Client: How does a binder grip a surface where hydrophobic side chains and exposed backbone lie among charged groups? My target is single-stranded DNA-binding protein from Pseudomonas, and my binder is an 80-residue minibinder.

Target sequence: MNYIDNLDENHATVTGVMIGESQTFEHRANLRTLQISARSYGKTFYEDKRESHRERLMIELHDNAAEKAEYYQAGDILHIRGQLQVRKWFDGHGVQQIRVVIVVDDHRKVNKLEKSPHNPAGQESAVAVNRQAG

Starting design: SAEIEAVLRDLDLLEPVVDDLDEGELFRAFVDVVEGASPEAQRAAVRRNPRIARRFGLPEDSEARYRALLEKIERFRARQ

Co-folded model of the target and the binder:
């Protein structure tokens, strides 16, 4: 029975701007990472009012996704869909490091031609605008 | 118009990260959004995004700003 799989959802969808260059790792075949800046809306732990925030999100791309991302450049607007994972390690000083990443299922560069004639890509932007209604 | 709205929406994504990109990265990203757009959309882009215009060294005057933008785009295209 798959009820547990359906109840245990882990999905992240974000649109943001790529910051810096992507990185590859000699010891990790078919792995590429990059960073995006994306907006989030909401209350914080300390403030009981909705505010806009900029989130620097680490993106992990494996296998074919890593290859397709080779051509992305800083400043590109990227649409990312995947799942959240947490990376934990100890650095060279013995301090535990924790990083939330999005492990990518699908990604694309957003371009204006696909969005201009009709409103399907505006759905992501419209959702962001409509989040202020809370 | 739908074109102006699409251009401004994309620039709303770039505006918050103006200081996180170097000038070349920011300009290429800006050109990707506005190149081929109508003069009206390009004028709106520089009017609504003064921080971006300042990063490119564009004049404060609205018309001079637009003319300077067109010159920068032409030089950028010539280098492509």
């Amino acid at each position: 029975m798959n009820y547990i799989d359906n109840l245990d959802e882990n999905h992240a969808t974000v649109t943001g701007v790529m910051i810096g260059e992507s990185q590859t790792f000699e010891h990790r075949a078919n792995l590429r990472t990059l960073q995006i800046s994306a907006r989030s809306y909401g209350k914080t732990f300390y403030e009981d009012k909705r505010e806009s925030h900029r989130e620097r999100l680490m993106i992990e791309l494996h296998d074919n996704a890593a290859e397709k991302a080779e051509y992305y450049q800083a400043g590109d607007i990227l649409h990312i869909r995947g799942q959240l994972q947490v990376r934990k390690w100890f650095d060279g000083h013995g301090v535990q490091q924790i990083r939330v990443v999005i492990v990518v299922d699908d990604h694309r560069k957003v371009n204006k031609l696909e969005k201009s004639p009709h409103n399907p890509a505006g759905q992501e932007s419209a959702v962001a605008v409509n989040r202020q209604a809370g | 118009s739908a074109e102006i709205e699409a251009v401004l929406r994309d620039l709303d994504l770039l505006e918050p990260v103006v200081d996180d990109l170097d000038e070349g990265e920011l300009f290429r990203a800006f050109v990707d959004v506005v190149e081929g757009a109508s003069p009206e959309a390009q004028r709106a882009a520089v009017r609504r995004n003064p921080r971006i215009a300042r990063r490119f060294g564009l004049p404060e005057d609205s018309e001079a700003r637009y003319r300077a933008l067109l010159e920068k785009i032409e030089r950028f295209r010539a280098r492509q």

Consultant: It has to cover the nonpolar parts without stranding polar groups that would otherwise pair with water. In the starting design, helix 1 lies against the target's Val17, Ile19 and Ile77, while helix 2 runs along target residues Gln73 to Asp76 and reaches Lys109 and Lys112. All structures and binding outcomes here are computed predictions, not measurements.

Client: How does P16E affect the thermodynamic favourability of binding?

Consultant: It is predicted to go up. The binder's Pro16, in helix 1, simply rests against target Arg54, whereas glutamate forms salt bridges with both Arg39 and Arg54, and the pose shifts. An acid probably suits this basic patch, and removing proline may also help the helix. This becomes the current lead.

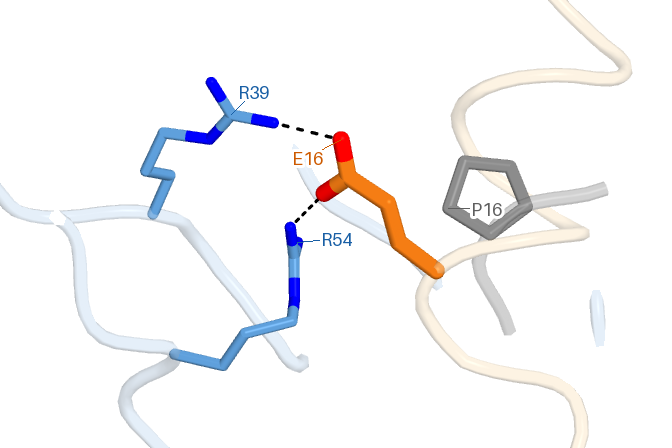
P16E beside target Arg39 and Arg54, with the old side chain gray, the new one orange and target residues blue. Here and below, any dashes link polar atoms that lie close in one sampled model; the discussion ignores those that don't recur across predictions.

Client: With L13M added, is binding increased, decreased or unchanged?

Consultant: Increased, in the model. Leu13 in helix 1 touches only the target's Ile77. With a shift in pose, methionine keeps that contact and also reaches target Thr15, Gly16 and Val17. Its longer, flexible side chain seems to spread better across the strands, and the mutation is carried forward.

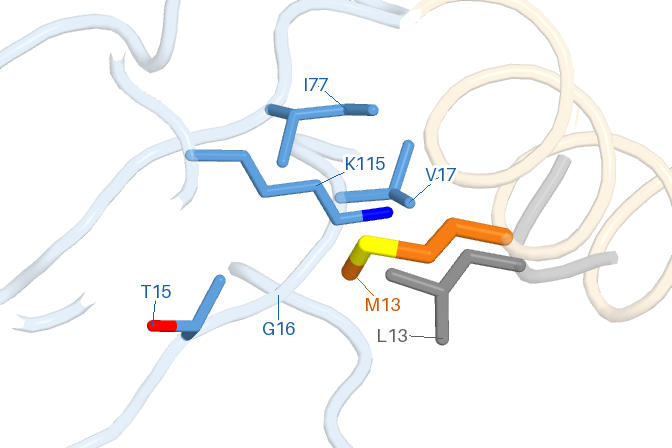
L13M with target Thr15, Gly16, Val17 and Ile77.

Client: Does M13S make a worse binder than the current lead?

Consultant: Yes, it is predicted to bind far worse. Serine gives up methionine's broad packing and only grazes target Val17 and Arg54. The binder moves, and its Val33 loses a backbone hydrogen bond to target Lys112. A small polar group presumably cannot cover this patch, so Met13 stays.

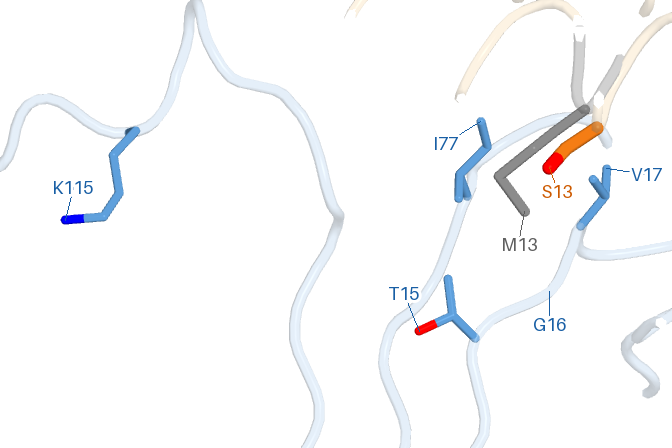
M13S with target Thr15, Gly16, Val17 and Ile77.

Client: Is binding gained or reduced with V17L?

Consultant: Sharply reduced, by prediction. The binder's Val17, in helix 1, sits against the target's own Val17 and Arg54, but the leucine variant cannot be placed reliably. There may be no room for a longer side chain, though no new contacts are available to confirm that. Valine is kept.

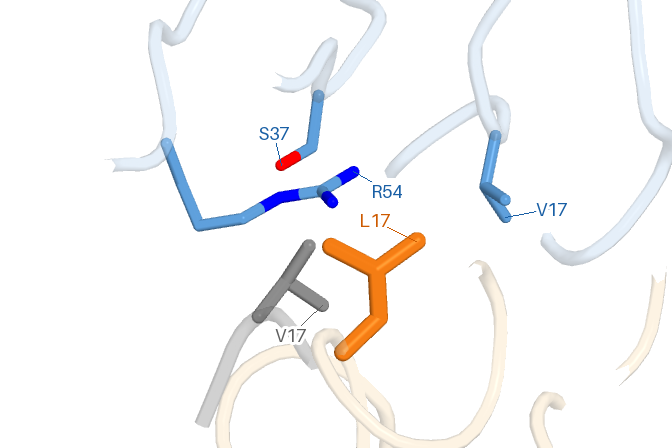
The binder's V17L near target Val17, Ser37 and Arg54.

Client: Is V17I/L21R/E35K neutral as far as binding goes?

Consultant: No, it is computed to be highly detrimental, and the step is discarded. In the current lead, Val17 nestles against the target, loop residue Leu21 covers target Ala74 and Gly75, and Glu35 makes a backbone hydrogen bond to target Lys112. The variant has no dependable docking arrangement. Burying arginine at position 21 could be costly, but the three effects cannot be separated.

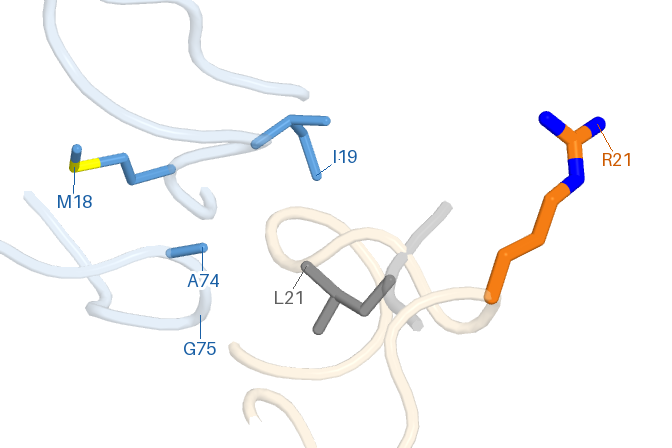
L21R, laid onto the earlier design's pose, near target Ile19, Ala74 and Gly75.

Client: Does D10R/E25S favour or disfavour binding?

Consultant: It favours predicted binding, and both mutations join the current lead. Asp10 in helix 1 touches only target Ile77. Arginine also lies along Asn111 and Leu113 and hydrogen-bonds to the backbone of Val110 and Asn111. In helix 2, Ser25 keeps glutamate's contact with target Ala74.

As the pose shifts, binder Leu14 gains target Ile77, binder Val17 trades Arg54 for Ile19, and Glu16 swaps its Arg54 salt bridge for a backbone hydrogen bond. Arginine's reach and hydrogen-bond donors are a plausible explanation, although neither mutation is tried alone.

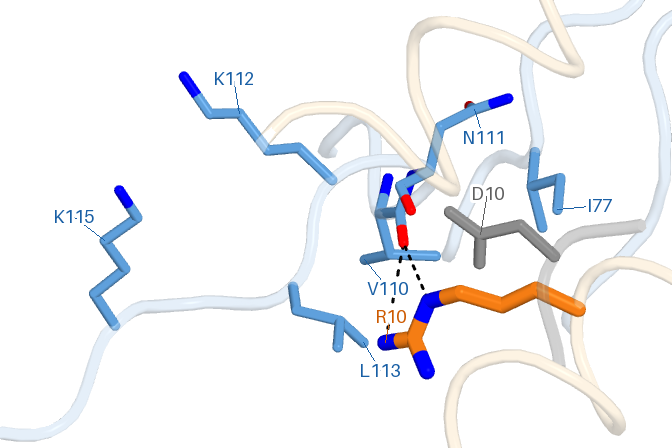
D10R with target Ile77, Val110, Asn111 and Leu113.

Client: What happens to the favourability of binding with M13S/A29Q/D32Y?

Consultant: It drops steeply in the prediction, so none is kept. The step replaces Met13 on the strands, Ala29 against target Gly75, and Asp32, which pairs with target Lys109 despite lying near the acidic Asp76. No trustworthy complex emerges. M13S is damaging alone in an earlier design and might suffice here, so this says little about the other two.

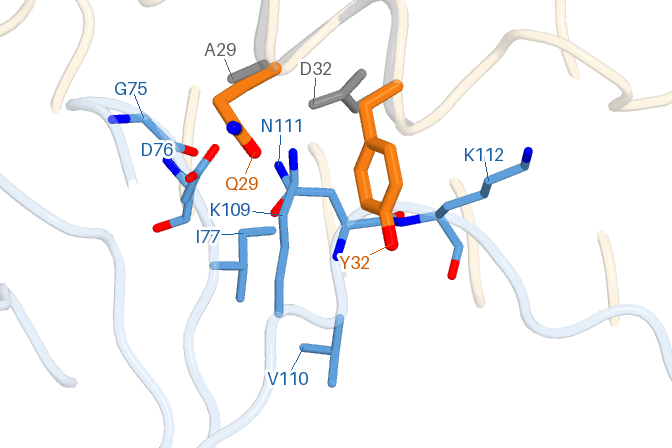
D32Y and A29Q, laid onto the earlier design's pose, near target Gly75, Asp76, Lys109 and Asn111.

Client: How would you classify the effect of R28E?

Consultant: Predicted binding is greatly decreased. Arg28 in helix 2 lies against target Gln73 and hydrogen-bonds to it, while glutamate hardly reaches it. Contacts along helix 1 rearrange too. The shorter side chain, and perhaps a negative charge near target Asp76, may explain the loss. Arg28 stays.

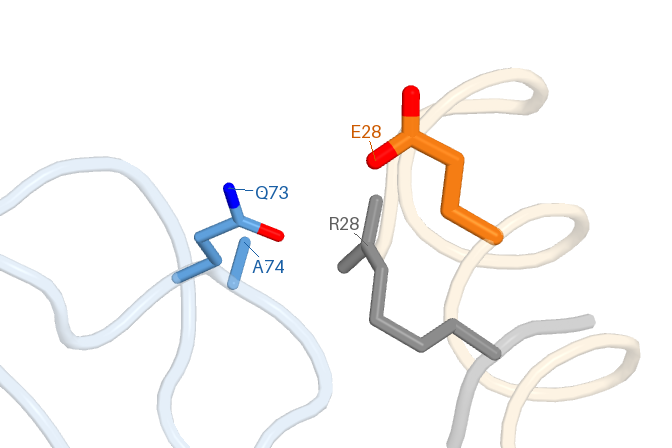
R28E beside target Gln73 and Ala74.

Client: Is the binder worse after E16K?

Consultant: Yes, it is expected to bind much worse. Glu16 has a salt bridge to target Arg39 and a backbone hydrogen bond to Arg54; lysine merely leans on Arg54. Some packing against target Leu113 and Ile77 also disappears. Together with P16E, this suggests that the two arginines want a negative partner, and glutamate is retained.

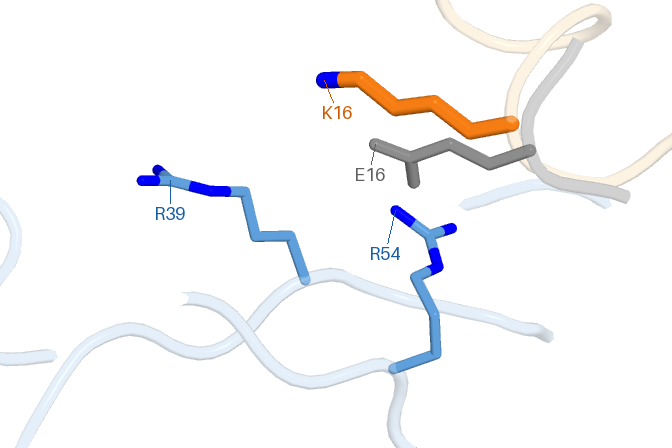
E16K beside target Arg39 and Arg54.

Client: Do we gain or lose binding with D20G/R28H/A29Y?

Consultant: We lose a great deal in the model, and the current lead stands. Asp20 normally touches target Ile19 and forms salt bridges to Arg54 and Arg56, Arg28 bonds to Gln73, and Ala29 meets Gly75. The variant's placement is too uncertain to read. Lost polar pairing and crowding by tyrosine are both possible causes.

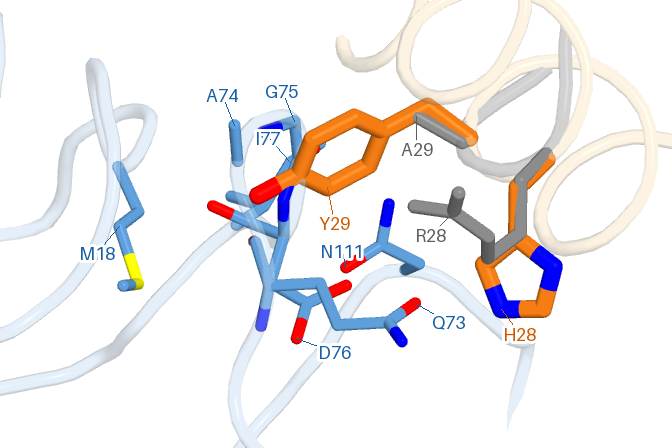
A29Y and R28H, laid onto the earlier design's pose, near target Gln73, Ala74 and Gly75.

Client: Is M13A a neutral change?

Consultant: No, it is predicted to be strongly detrimental. Alanine loses methionine's contacts with target Thr15, Gly16 and Ile77 and only brushes Val17 and Arg54. Since alanine is nonpolar yet fares badly like serine, the likely problem for both is insufficient reach. Met13 remains.

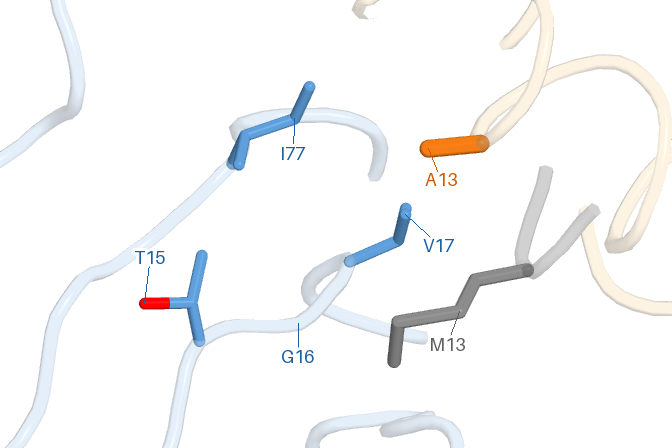
M13A with target Thr15, Gly16, Val17 and Ile77.

Client: Would A6Y/R10E/A29G favour binding or disfavour it?

Consultant: It heavily disfavours modelled binding and is set aside. Beforehand, Ala6 touches target Leu113, Arg10 bonds to the target backbone, and Ala29 touches Gly75. Afterwards, no clear binding mode is found. Glutamate cannot donate arginine's side-chain hydrogen bonds, which makes it a suspect, but its effect is not isolated.

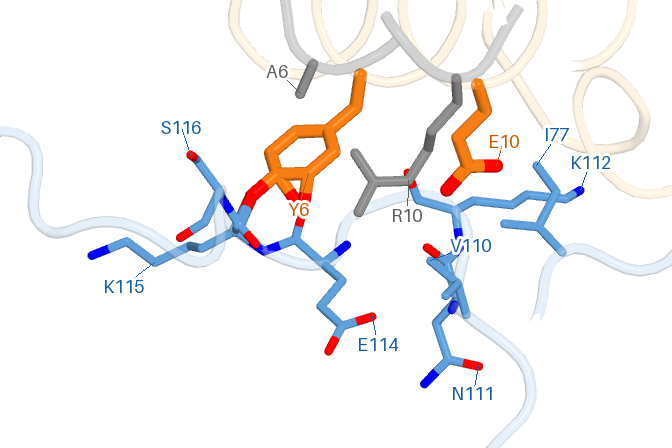
R10E and A6Y near target Ile77, Val110, Asn111 and Lys115.

Client: How does L21P affect the thermodynamics of binding?

Consultant: Computed favourability goes far down. Leu21, in the loop between helices 1 and 2, covers target Ala74 and Gly75, and with proline the binder has no convincing position. Proline offers less reach and restricts the backbone, so it may disturb both the contact and the turn. Leucine stays.

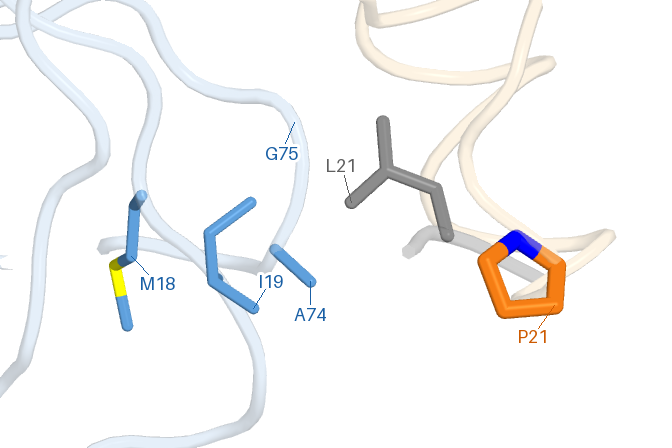
L21P, laid onto the earlier design's pose, near target Ile19, Ala74 and Gly75.

Client: Does L14I leave binding increased, decreased or unchanged?

Consultant: About unchanged, by prediction. Leu14 in helix 1 touches target Val17 and Ile77, and isoleucine keeps only Ile77. Meanwhile, the salt bridge to target Arg54 passes from binder Asp20 to Glu16. The position seems to tolerate a similar hydrophobic side chain, but the current lead keeps leucine.

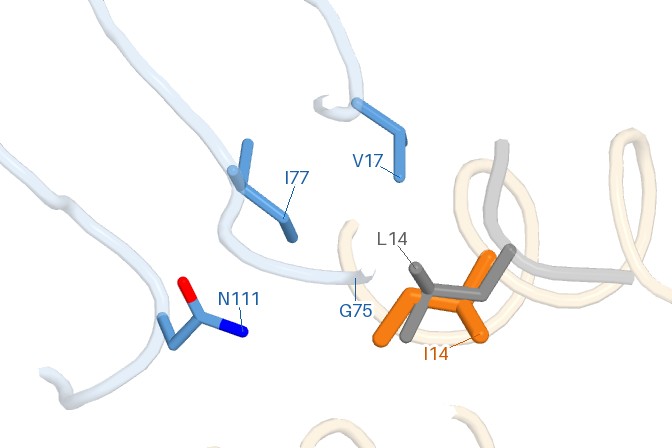
L14I with target Val17, Gly75, Ile77 and Asn111.

Client: Is the L21F variant a worse binder than the current lead?

Consultant: Yes, far worse in the model, so it is not adopted. Leucine's fit against target Ala74 and Gly75 gives way to a complex too uncertain to interpret. Hydrophobicity alone appears insufficient here, and a rigid ring may be the wrong shape for this stretch of backbone.

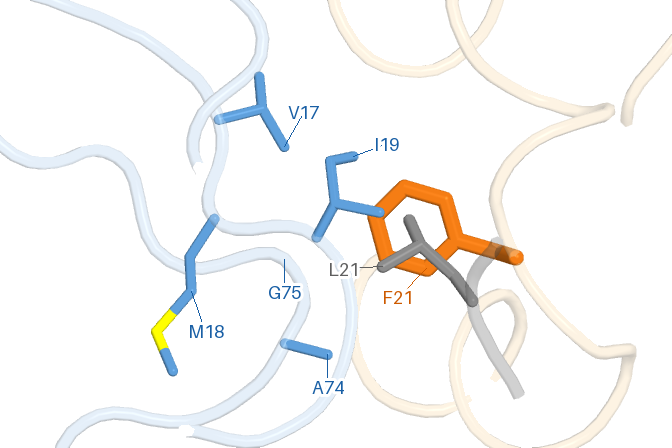
L21F near target Met18, Ile19, Ala74 and Gly75.

Client: Is binding gained or reduced with A29G/V33I/N49Y?

Consultant: Gained, according to the prediction, and all three are kept. In helix 2, Ala29's contact with target Gly75 gives way to a backbone hydrogen bond from Gly29 to target Asn111. Ile33 rests on Asn111 as valine does, and loop position 49 has no consistent target contact before or after. Binder Met13 loses target Val17, and Leu14 loses Ile77.

Glycine may allow a closer approach, but it also appears in the unsuccessful A6Y/R10E/A29G, and no single mutation can take the credit.

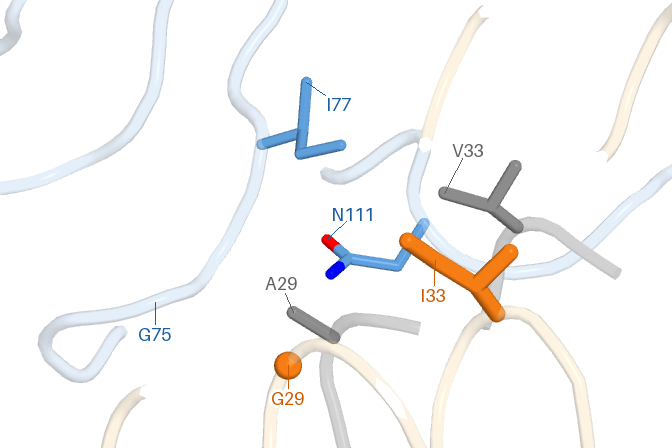
A29G and V33I with target Gly75, Ile77 and Asn111.

Client: Which design is best overall?

Consultant: The one carrying D10R/L13M/P16E/E25S/A29G/V33I/N49Y. It is predicted to bind far better than the start, with a confidently modelled interface.

Final sequence: SAEIEAVLRRLDMLEEVVDDLDEGSLFRGFVDIVEGASPEAQRAAVRRYPRIARRFGLPEDSEARYRALLEKIERFRARQ

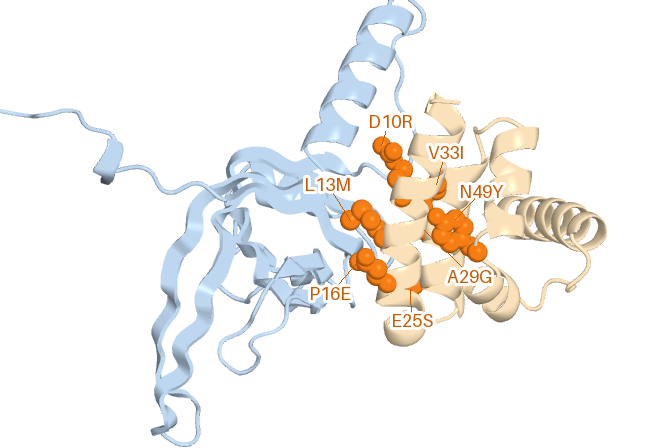
The final complex, with the target pale blue, the binder pale orange and side chains that differ from the start as orange spheres.

Client: So what does this target want from a binder?

Consultant: The predictions favour a closely fitted hydrophobic centre. That means long, flexible Met13 over target Thr15, Gly16 and Ile77, compact Val17 against target Val17 and Ile19, and Leu21 over target Ala74 and Gly75. Binder position 14 accepts leucine or isoleucine.

Around that centre, they favour an acid at position 16 facing target Arg39 and Arg54, and arginine at 28 reaching Gln73. Support for Arg10 and Gly29 near target Asn111, and for the salt bridges of Asp20 and Asp32, is less direct, because those positions change only in combination.

The mutations to avoid, on these predictions, are small side chains at 13, lysine at 16, leucine at 17, proline or phenylalanine at 21, and glutamate at 28.